# An antibody Fv against a Rickettsia felis TPR repeat protein

The antibody covers a largely helical surface of a TPR repeat family protein from Rickettsia felis. One helix presents acidic side chains interspersed with nonpolar residues and lysines, and a neighboring helix adds a patch of leucines. All structures and binding effects described here come from computational prediction, and none is an experimental measurement.

Target sequence: MIKYLRFLFAAFLSIIAPISKAEINSNTVSYIDYVDEANKLYKSGQYSLALEAVNKAIHLDSDNSLLYNLKGIILCRSDHANLGLEAFNKAIELNPNDLSFYSNKGMALAQLGKYDLALEVINKALELDPKNSDAQRVKRLLIQKLGN

Starting Fv: VH: DVQLQESGPSLVKPSQTLSLTCSVTGDSNPLGGWSWIRKFPGNRLEYMGYVDYRGKTYYNPSLKSRISITRDTSKNQYYLDLNSVTTEDTATYYCANRALSYWGQGTLVTVSA VL: DIVLTQSPATLSVTPGNSVSLSCRASQSVDDYLHWYQQKSHESPRLLIKFANKLESGIPSRFSGSGSGTDFTLSINSVETEDFGMYFCQQNKSNPLTFGGGTKLEIK

Predicted complex (target, then binder):
């Protein structure tokens, strides 16, 4: 059993808490119902249904980088890290200054066994905010994995 | 499960600021944020506003000049301040998630001299 | 603001009978219309989301229908625990709004 993968997955969950300056649309809130549904389904381990819910949220607000980030989290948790990587790349395209998206992309790369690429992405996150403790912690975990 | 609990004074004098705290526990996804709602005598519910965990806010225009919603993410606490209260602000105050699928138990606040 | 008008204001029913509660929106809310139950001294409890999707843990005697502007909450074979207030609520647009409520009481 690969304890580093489980360890990096736990770090992934702790990294997603901060979200940068991207605004939620204050006049239309219907996508938030699907986000709430996706979160409940995700917490209960119903990842296929959670993915369906987040895709409905994306249909309602397709330029919202936070929704693609949530989609990536669900995909990585359901063992679809390649698709998760694509979702995080879309989140970064929509908001290149949110360091949490880079940290999550690093996790997806680590889940795929691409630890040196994951470290490269985490270093980019640290260029955006050198003092971010979550990104620093992920970096330490990746260096530890590469040393084995 | 997510649990929310309101706390604060049950009696406030007119012209003072009503200040309430919402404490959140459990495994919650913070992306939607947290809301305040009040229920007047006579069963009328009014959505007051929200704060997300990035600190962005929305306030109901009916309250815009009097309301402030803030947060302390290190404590997972969310705060309501309602300035210059009158007896018409007597209500039960609830905190909830932004989708309104998880609610606190509510706290009755009476505004009287 | 989207105004939600609930009717009737009060509905008296003998336990075992079925009822329907109406909610009408001043403009389309698509299916972003939710139903809540609130008993005395309790917080609102989500029953139905997205007009017709039963929330987990809610008895199957509750159901919802409608879309756009006209919505119905149905309770088949009302039980004594069902008496209380029922509110519709829209999540289409800020400010989020509630209906004025329907009081369900024993006949």
């Amino acid at each position: 059993m690969i304890k580093y993968l489980r360890f990096l997955f736990a770090a992934f969950l702790s990294i997603i808490a901060p979200i940068s300056k991207a605004e939620i649309n204050s006049n239309t809130v219907s996508y938030i119902d699907y986000v709430d549904e996706a979160n409940k389904l995700y917490k209960s381990g119903q990842y296929s249904l959670a993915l369906e819910a987040v895709n409905k949220a994306i249909h309602l607000d397709s330029d919202n980088s936070l929704l693609y980030n949530l989609k990536g989290i669900i995909l990585c948790r359901s063992d679809h890290a390649n698709l998760g990587l694509e979702a995080f790349n879309k989140a970064i395209e929509l908001n290149p200054n949110d360091l949490s998206f880079y940290s999550n992309k690093g996790m997806a790369l680590a889940q795929l066994g691409k630890y040196d690429l994951a470290l490269e992405v985490i270093n980019k996150a640290l260029e955006l905010d050198p003092k971010n403790s979550d990104a620093q912690r992920v970096k330490r975990l990746l260096i530890q994995k590469l040393g084995n | 499960d997510v649990q929310l609990q309101e706390s604060g004074p049950s009696l406030v004098k007119p012209s003072q600021t009503l200040s309430l705290t919402c404490s959140v526990t459990g495994d919650s996804n913070p992306l939607g944020g947290w809301s305040w709602i009040r229920k007047f005598p006579g069963n009328r519910l009014e959505y007051m506003g929200y704060v997300d965990y990035r600190g962005k806010t929305y306030y109901n225009p009916s309250l815009k000049s009097r309301i402030s919603i803030t947060r302390d993410t290190s404590k997972n606490q969310y705060y309501l301040d309602l300035n210059s209260v009158t007896t018409e602000d007597t209500a039960t105050y609830y905190c909830a998630n932004r989708a309104l699928s998880y609610w606190g138990q509510g706290t009755l606040v009476t505004v009287s001299a | 603001d989207i105004v939600l008008t609930q009717s009737p204001a009060t509905l008296s029913v003998t336990p075992g009978n079925s009822v329907s509660l109406s909610c009408r929106a001043s403009q389309s809310v698509d299916d972003y219309l939710h139903w809540y139950q609130q008993k005395s001294h309790e917080s609102p409890r989500l029953l139905i989301k997205f007009a017709n999707k039963l929330e987990s843990g809610i008895p199957s005697r509750f159901s919802g229908s409608g879309s756009g502007t006209d919505f119905t909450l149905s309770i088949n074979s009302v039980e004594t625990e069902d008496f209380g207030m029922y509110f519709c609520q829209q999540n289409k647009s800020n400010p989020l709004t509630f209906g004025g409520g329907t009081k369900l009481e024993i006949k």

Residues are numbered sequentially along each chain, without an antibody numbering scheme. Antibody residues are identified as heavy-chain or light-chain. Each candidate is made from and compared with the current lead, initially the starting Fv.

## The first and second CDR loops

Heavy-chain L31G, in CDR-H1, is predicted to diminish binding greatly. The leucine rests against target L70, and with glycine the antibody has no reliably modelled position on the target. Glycine removes a nonpolar side chain and loosens the backbone, either of which could account for the loss. The starting Fv remains the current lead.

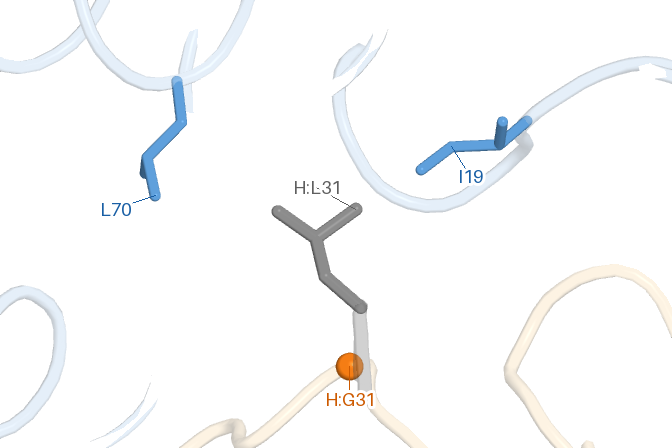
Heavy-chain L31G is overlaid on the earlier pose near target I19 and L70, with the old side chain in gray, the new residue in orange and target residues in blue. Only one of the repeated predictions is pictured each time, with dashes for its possible hydrogen bonds; the text follows the consensus of the predictions, so the two can differ.

With heavy-chain R54K + light-chain Y32W, the modelled interaction gets much weaker, and neither mutation is kept. The CDR-H2 arginine only grazes target E23, whereas the CDR-L1 tyrosine lies against target S30 and Y34. The larger tryptophan may fit that space poorly, but the new complex is too uncertain to show contacts, and the two effects cannot be separated.

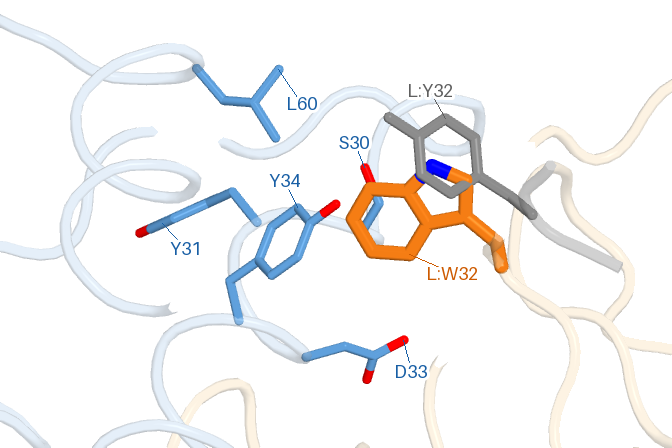
Light-chain Y32W is shown with target S30, Y31, D33, Y34 and L60.

The candidate carrying light-chain H34E, in CDR-L1, is expected to be a far weaker binder and is set aside. The histidine touches target D33 and forms a hydrogen bond with it. No dependable binding geometry emerges for glutamate, plausibly because it would place a negative charge beside the aspartate.

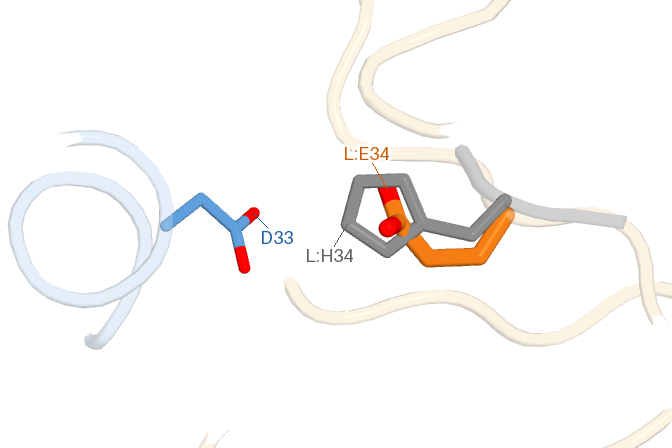
Light-chain H34E is overlaid on the earlier pose beside target D33.

Heavy-chain S28E, in CDR-H1, is predicted to boost binding and enters the current lead. Neither serine nor glutamate holds a persistent contact with the target, so direct contacts do not explain the gain. Longer-range attraction to target K43 is one possibility.

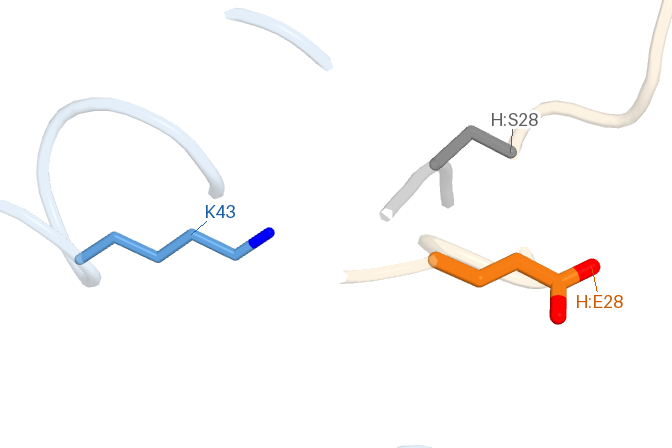
Heavy-chain S28E is shown with target K43.

Light-chain Y32E makes the modelled interaction much weaker, and the tyrosine stays. The mutation removes the ring that meets target S30 and Y34, and the resulting complex cannot be placed with confidence. Lost packing and an added negative charge near target D33 may both contribute. Together with the tryptophan candidate, this suggests that tyrosine's size and shape suit the site.

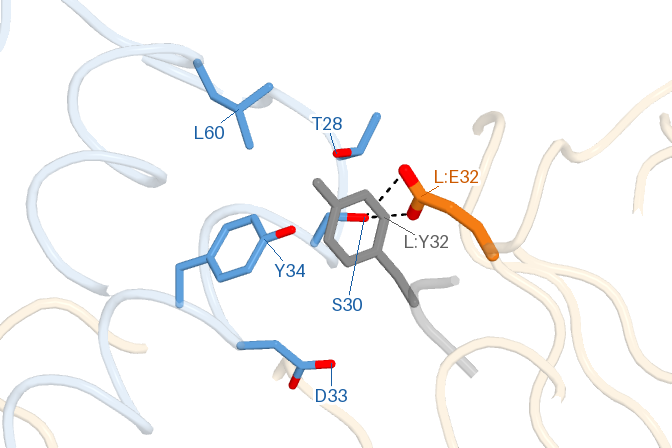
Light-chain Y32E is shown with target T28, S30, D33, Y34 and L60.

## CDR-L3 and CDR-L2 along the acidic helix

Light-chain N91R, in CDR-L3, is predicted to boost binding greatly and is carried forward. Asparagine forms a hydrogen bond with target D33, while arginine keeps the packing against that residue and forms a salt bridge with it. This charge pairing apparently outweighs several costs. Light-chain H34 loses its hydrogen bond to target D33, heavy-chain D27 loses its salt bridge and packing with target K43, and light-chain E55 comes close to the like-charged target D36.

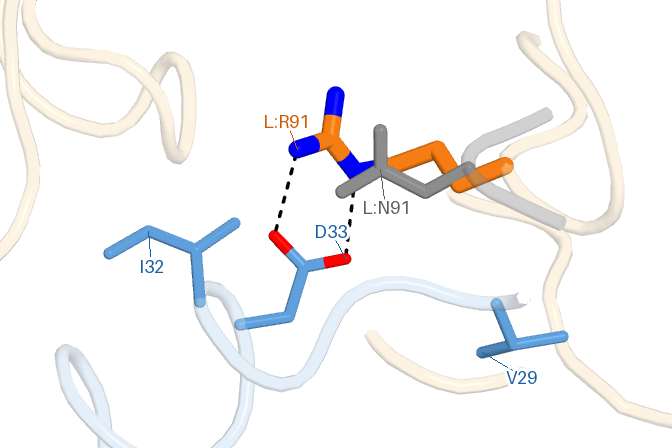
Light-chain N91R is shown with target V29, I32 and D33.

Heavy-chain T57S + light-chain R91N is expected to give a much weaker binder, leaving the current lead unchanged. The antibody shifts, and the restored asparagine trades the salt bridge for hydrogen bonds to target D33 and the backbone of target S30. Light-chain H34 regains its hydrogen bond, while light-chain K49 pairs with target D36 but also nears the positive target K40. Heavy-chain position 57 has no lasting contact in either form, so losing the arginine is the likelier cause, consistent with N91R alone.

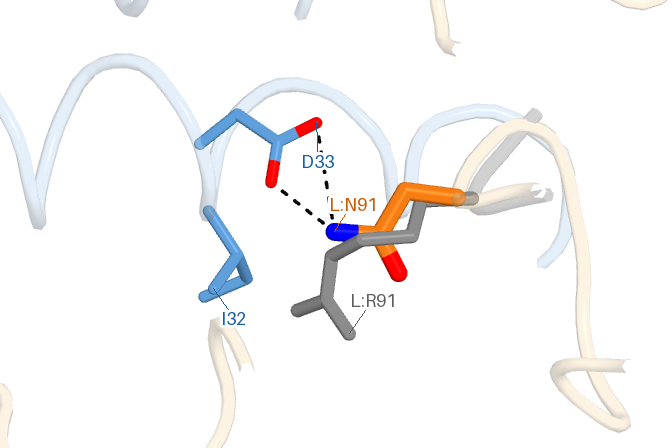
Light-chain R91N is shown with target I32 and D33.

For heavy-chain E28W + light-chain F50M, the modelled interaction gets weaker, and the pair is dropped. The CDR-L2 phenylalanine covers target D33 and Y34, whereas methionine retains only the Y34 contact. Light-chain H34 also ceases to pack against target D33. A flat ring may suit this surface better than a flexible chain. However, heavy-chain position 28, though still without a stable contact, gives up a glutamate that was favorable on its own.

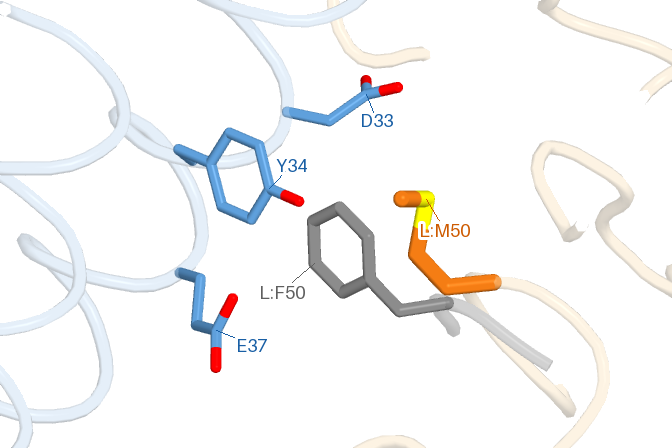
Light-chain F50M is shown with target D33, Y34 and E37.

Heavy-chain S101G + light-chain R91K is predicted to diminish binding sharply and is not adopted. Glycine removes the CDR-H3 serine's hydrogen bonds to target D36 and K40. In a shifted complex, lysine preserves the salt bridge to target D33 and adds contacts with target V29 and S30, while light-chain H34 loses its packing. A positive charge at light-chain position 91 is therefore not sufficient here. The missing hydroxyl, the loss of arginine's broad guanidinium group, or both could be responsible.

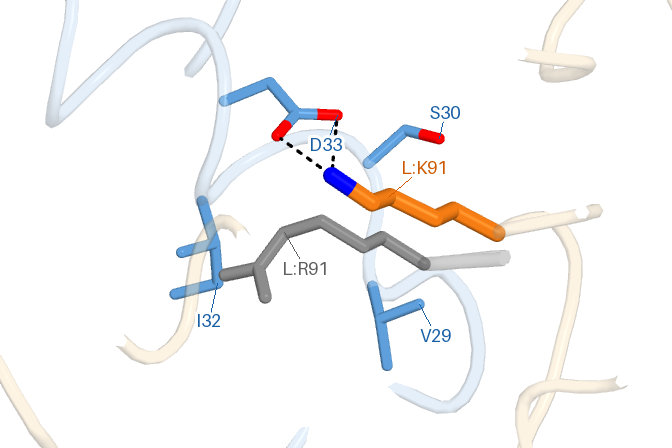
Light-chain R91K is shown with target V29, S30, I32 and D33.

With heavy-chain G32N + light-chain F50W, the modelled interaction gets stronger, and both mutations join the current lead. Tryptophan keeps the contacts with target D33 and Y34 and extends to target E37, although light-chain E55 now also lies near that negative charge. In CDR-H1, glycine brushes target I32, and asparagine makes no consistent contact. The wider aromatic surface is a plausible source of the gain, but neither mutation is tested alone.

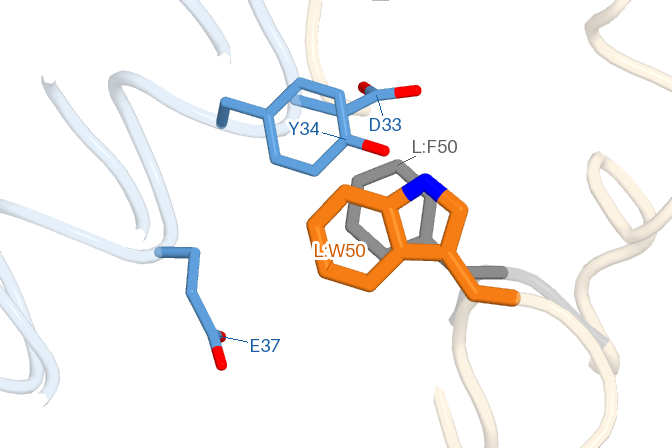
Light-chain F50W is shown with target D33, Y34 and E37.

Light-chain E55Q, in CDR-L2, leaves predicted binding about the same and is not retained. Glutamate forms a salt bridge with target K40 while sitting close to the acidic target D36 and E37. Neutral glutamine gives up both the attraction and the repulsion, only skimming E37, so the effects may cancel. New contacts from light-chain K49 to target D33 and D36, and from heavy-chain P30 to target L66, bring no evident net benefit.

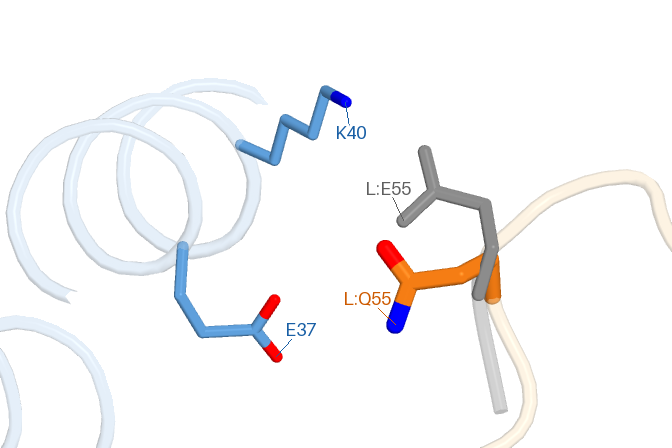
Light-chain E55Q is shown with target E37 and K40.

## The third CDR loops at the start of the helix

The heavy-chain R98Y + light-chain R91Q candidate is expected to be a far weaker binder, so both arginines stay. In the current lead, the CDR-H3 arginine leans on target I32 and the CDR-L3 arginine pairs with target D33. The candidate yields no trustworthy arrangement of the complex. Glutamine cannot form the salt bridge, which fits the earlier results at that position, but a poor fit of the rigid tyrosine ring may also contribute.

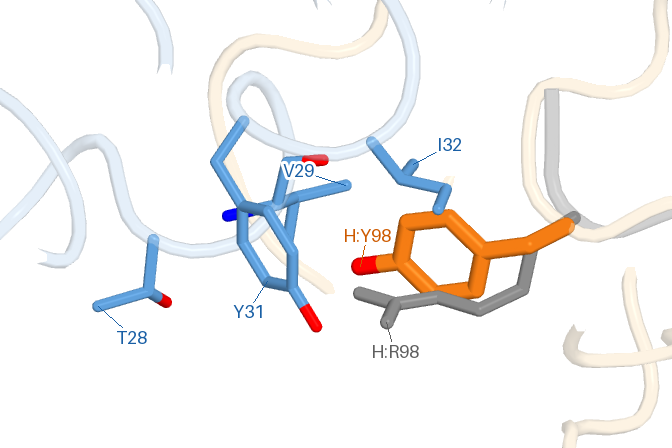
Heavy-chain R98Y is overlaid on the earlier pose near target T28, V29, Y31 and I32.

After light-chain L96Y, in CDR-L3, the modelled interaction is essentially unchanged, and the current lead stands. Leucine has no regular target contact at this stage, whereas tyrosine forms hydrogen bonds to the backbone of target T28 and S30. Light-chain K92 and N94 also gain hydrogen bonds with target T28, and heavy-chain P30 meets target L66. The new polar contacts may only repay the cost of displacing water from those groups.

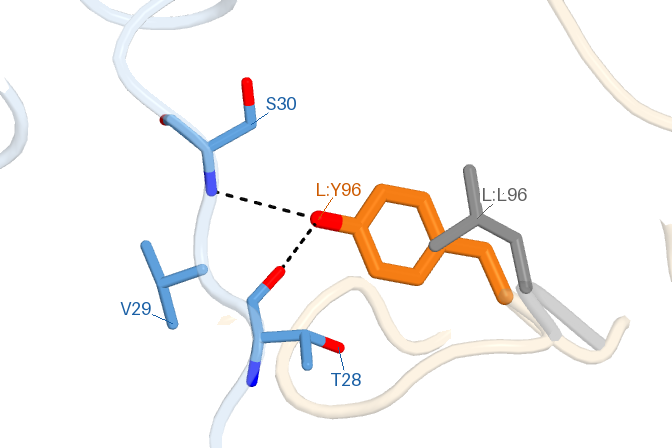
Light-chain L96Y is shown with target T28, V29 and S30.

Heavy-chain R98Q is expected to bind about as well as the current lead and is not carried forward. Glutamine lies against target I32 just as arginine does. This suggests that the contact relies on the methylene groups both side chains offer, with little need for a positive charge.

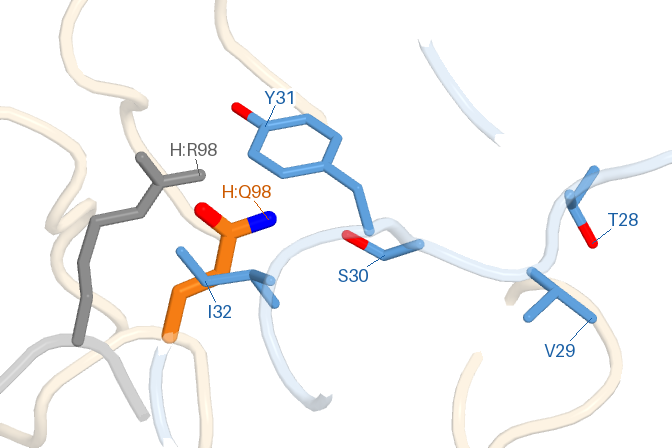
Heavy-chain R98Q is shown with target T28, V29, S30, Y31 and I32.

## CDR-H1 and the leucine patch

Heavy-chain N29S has little predicted effect on binding, and the asparagine is kept. In the current lead it makes only glancing contact with target V35 and N39, and serine similarly grazes N39. Heavy-chain P30 gains packing against target L66. Such marginal contacts at the mutated position probably explain why either small polar residue serves.

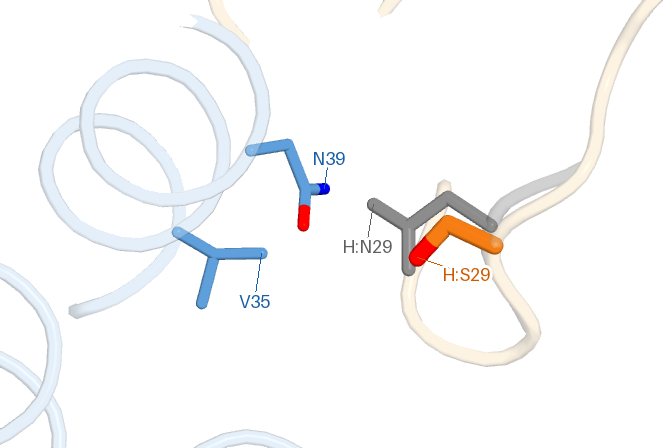
Heavy-chain N29S is shown with target V35 and N39.

Heavy-chain L31G + light-chain W50F is predicted to diminish binding and does not replace the current lead. The leucine now nestles against target V35, L66 and L67, whereas glycine scarcely reaches target I32 and L66. Phenylalanine retains target D33 and Y34 but loses E37. As the antibody shifts, light-chain K49 loses its salt bridge to target E37 and light-chain Y32 gains contact with target Y34. Both mutations reduce packing and may share the cost. The loss is milder than for L31G in the starting Fv, perhaps because the intervening mutations help hold the complex together.

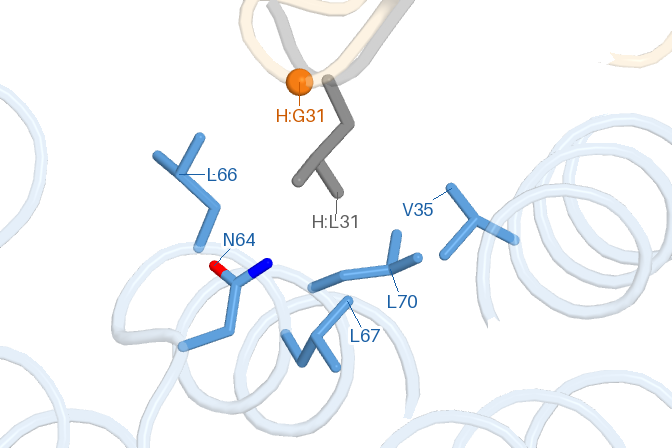
Heavy-chain L31G is shown with target V35, N64, L66, L67 and L70.

## The interface as a whole

The best design carries heavy-chain S28E + G32N and light-chain F50W + N91R. It is expected to be a much stronger binder than the starting Fv, and its interface is modelled with confidence.

Final Fv: VH: DVQLQESGPSLVKPSQTLSLTCSVTGDENPLNGWSWIRKFPGNRLEYMGYVDYRGKTYYNPSLKSRISITRDTSKNQYYLDLNSVTTEDTATYYCANRALSYWGQGTLVTVSA VL: DIVLTQSPATLSVTPGNSVSLSCRASQSVDDYLHWYQQKSHESPRLLIKWANKLESGIPSRFSGSGSGTDFTLSINSVETEDFGMYFCQQRKSNPLTFGGGTKLEIK

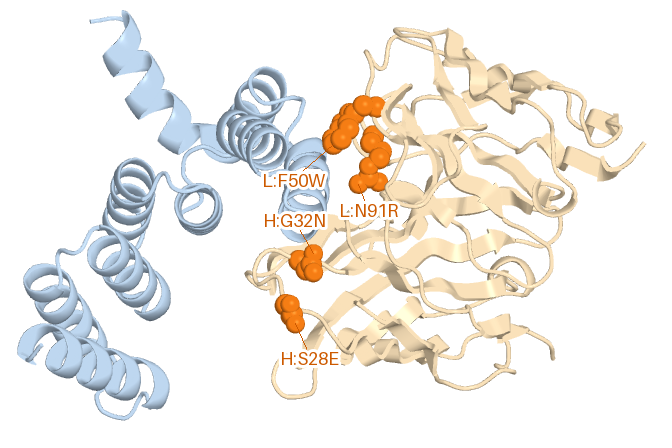
The final complex is shown with the target in pale blue, the antibody in pale orange and the side chains that differ from the start as orange spheres.

The predictions favor a binder that meets the acidic helix with a well-placed positive charge and broad aromatic packing. The clearest preference is arginine at light-chain position 91, paired with target D33. Tryptophan at light-chain position 50, spanning target D33, Y34 and E37, and serine at heavy-chain position 101, bridging target D36 and K40, also appear favored, although their evidence comes from paired mutations. The nonpolar patch of target V35, L66 and L67 suits leucine at heavy-chain position 31, and glutamate is favored at heavy-chain position 28 for reasons the contacts do not reveal.

Supporting contacts, not probed by mutation, join heavy-chain Y53 to target N64 and L66, heavy-chain A99 to target D36, heavy-chain Y102 to target K40, and light-chain K49 to target E37. Heavy-chain positions 29 and 98 and light-chain positions 55 and 96 tolerate the single mutations tried, and extra hydrogen bonds do not by themselves improve predicted binding. The predictions disfavor glutamate at light-chain positions 32 and 34, a neutral amide in place of light-chain R91, and glycine where a side chain supplies packing or hydrogen bonds.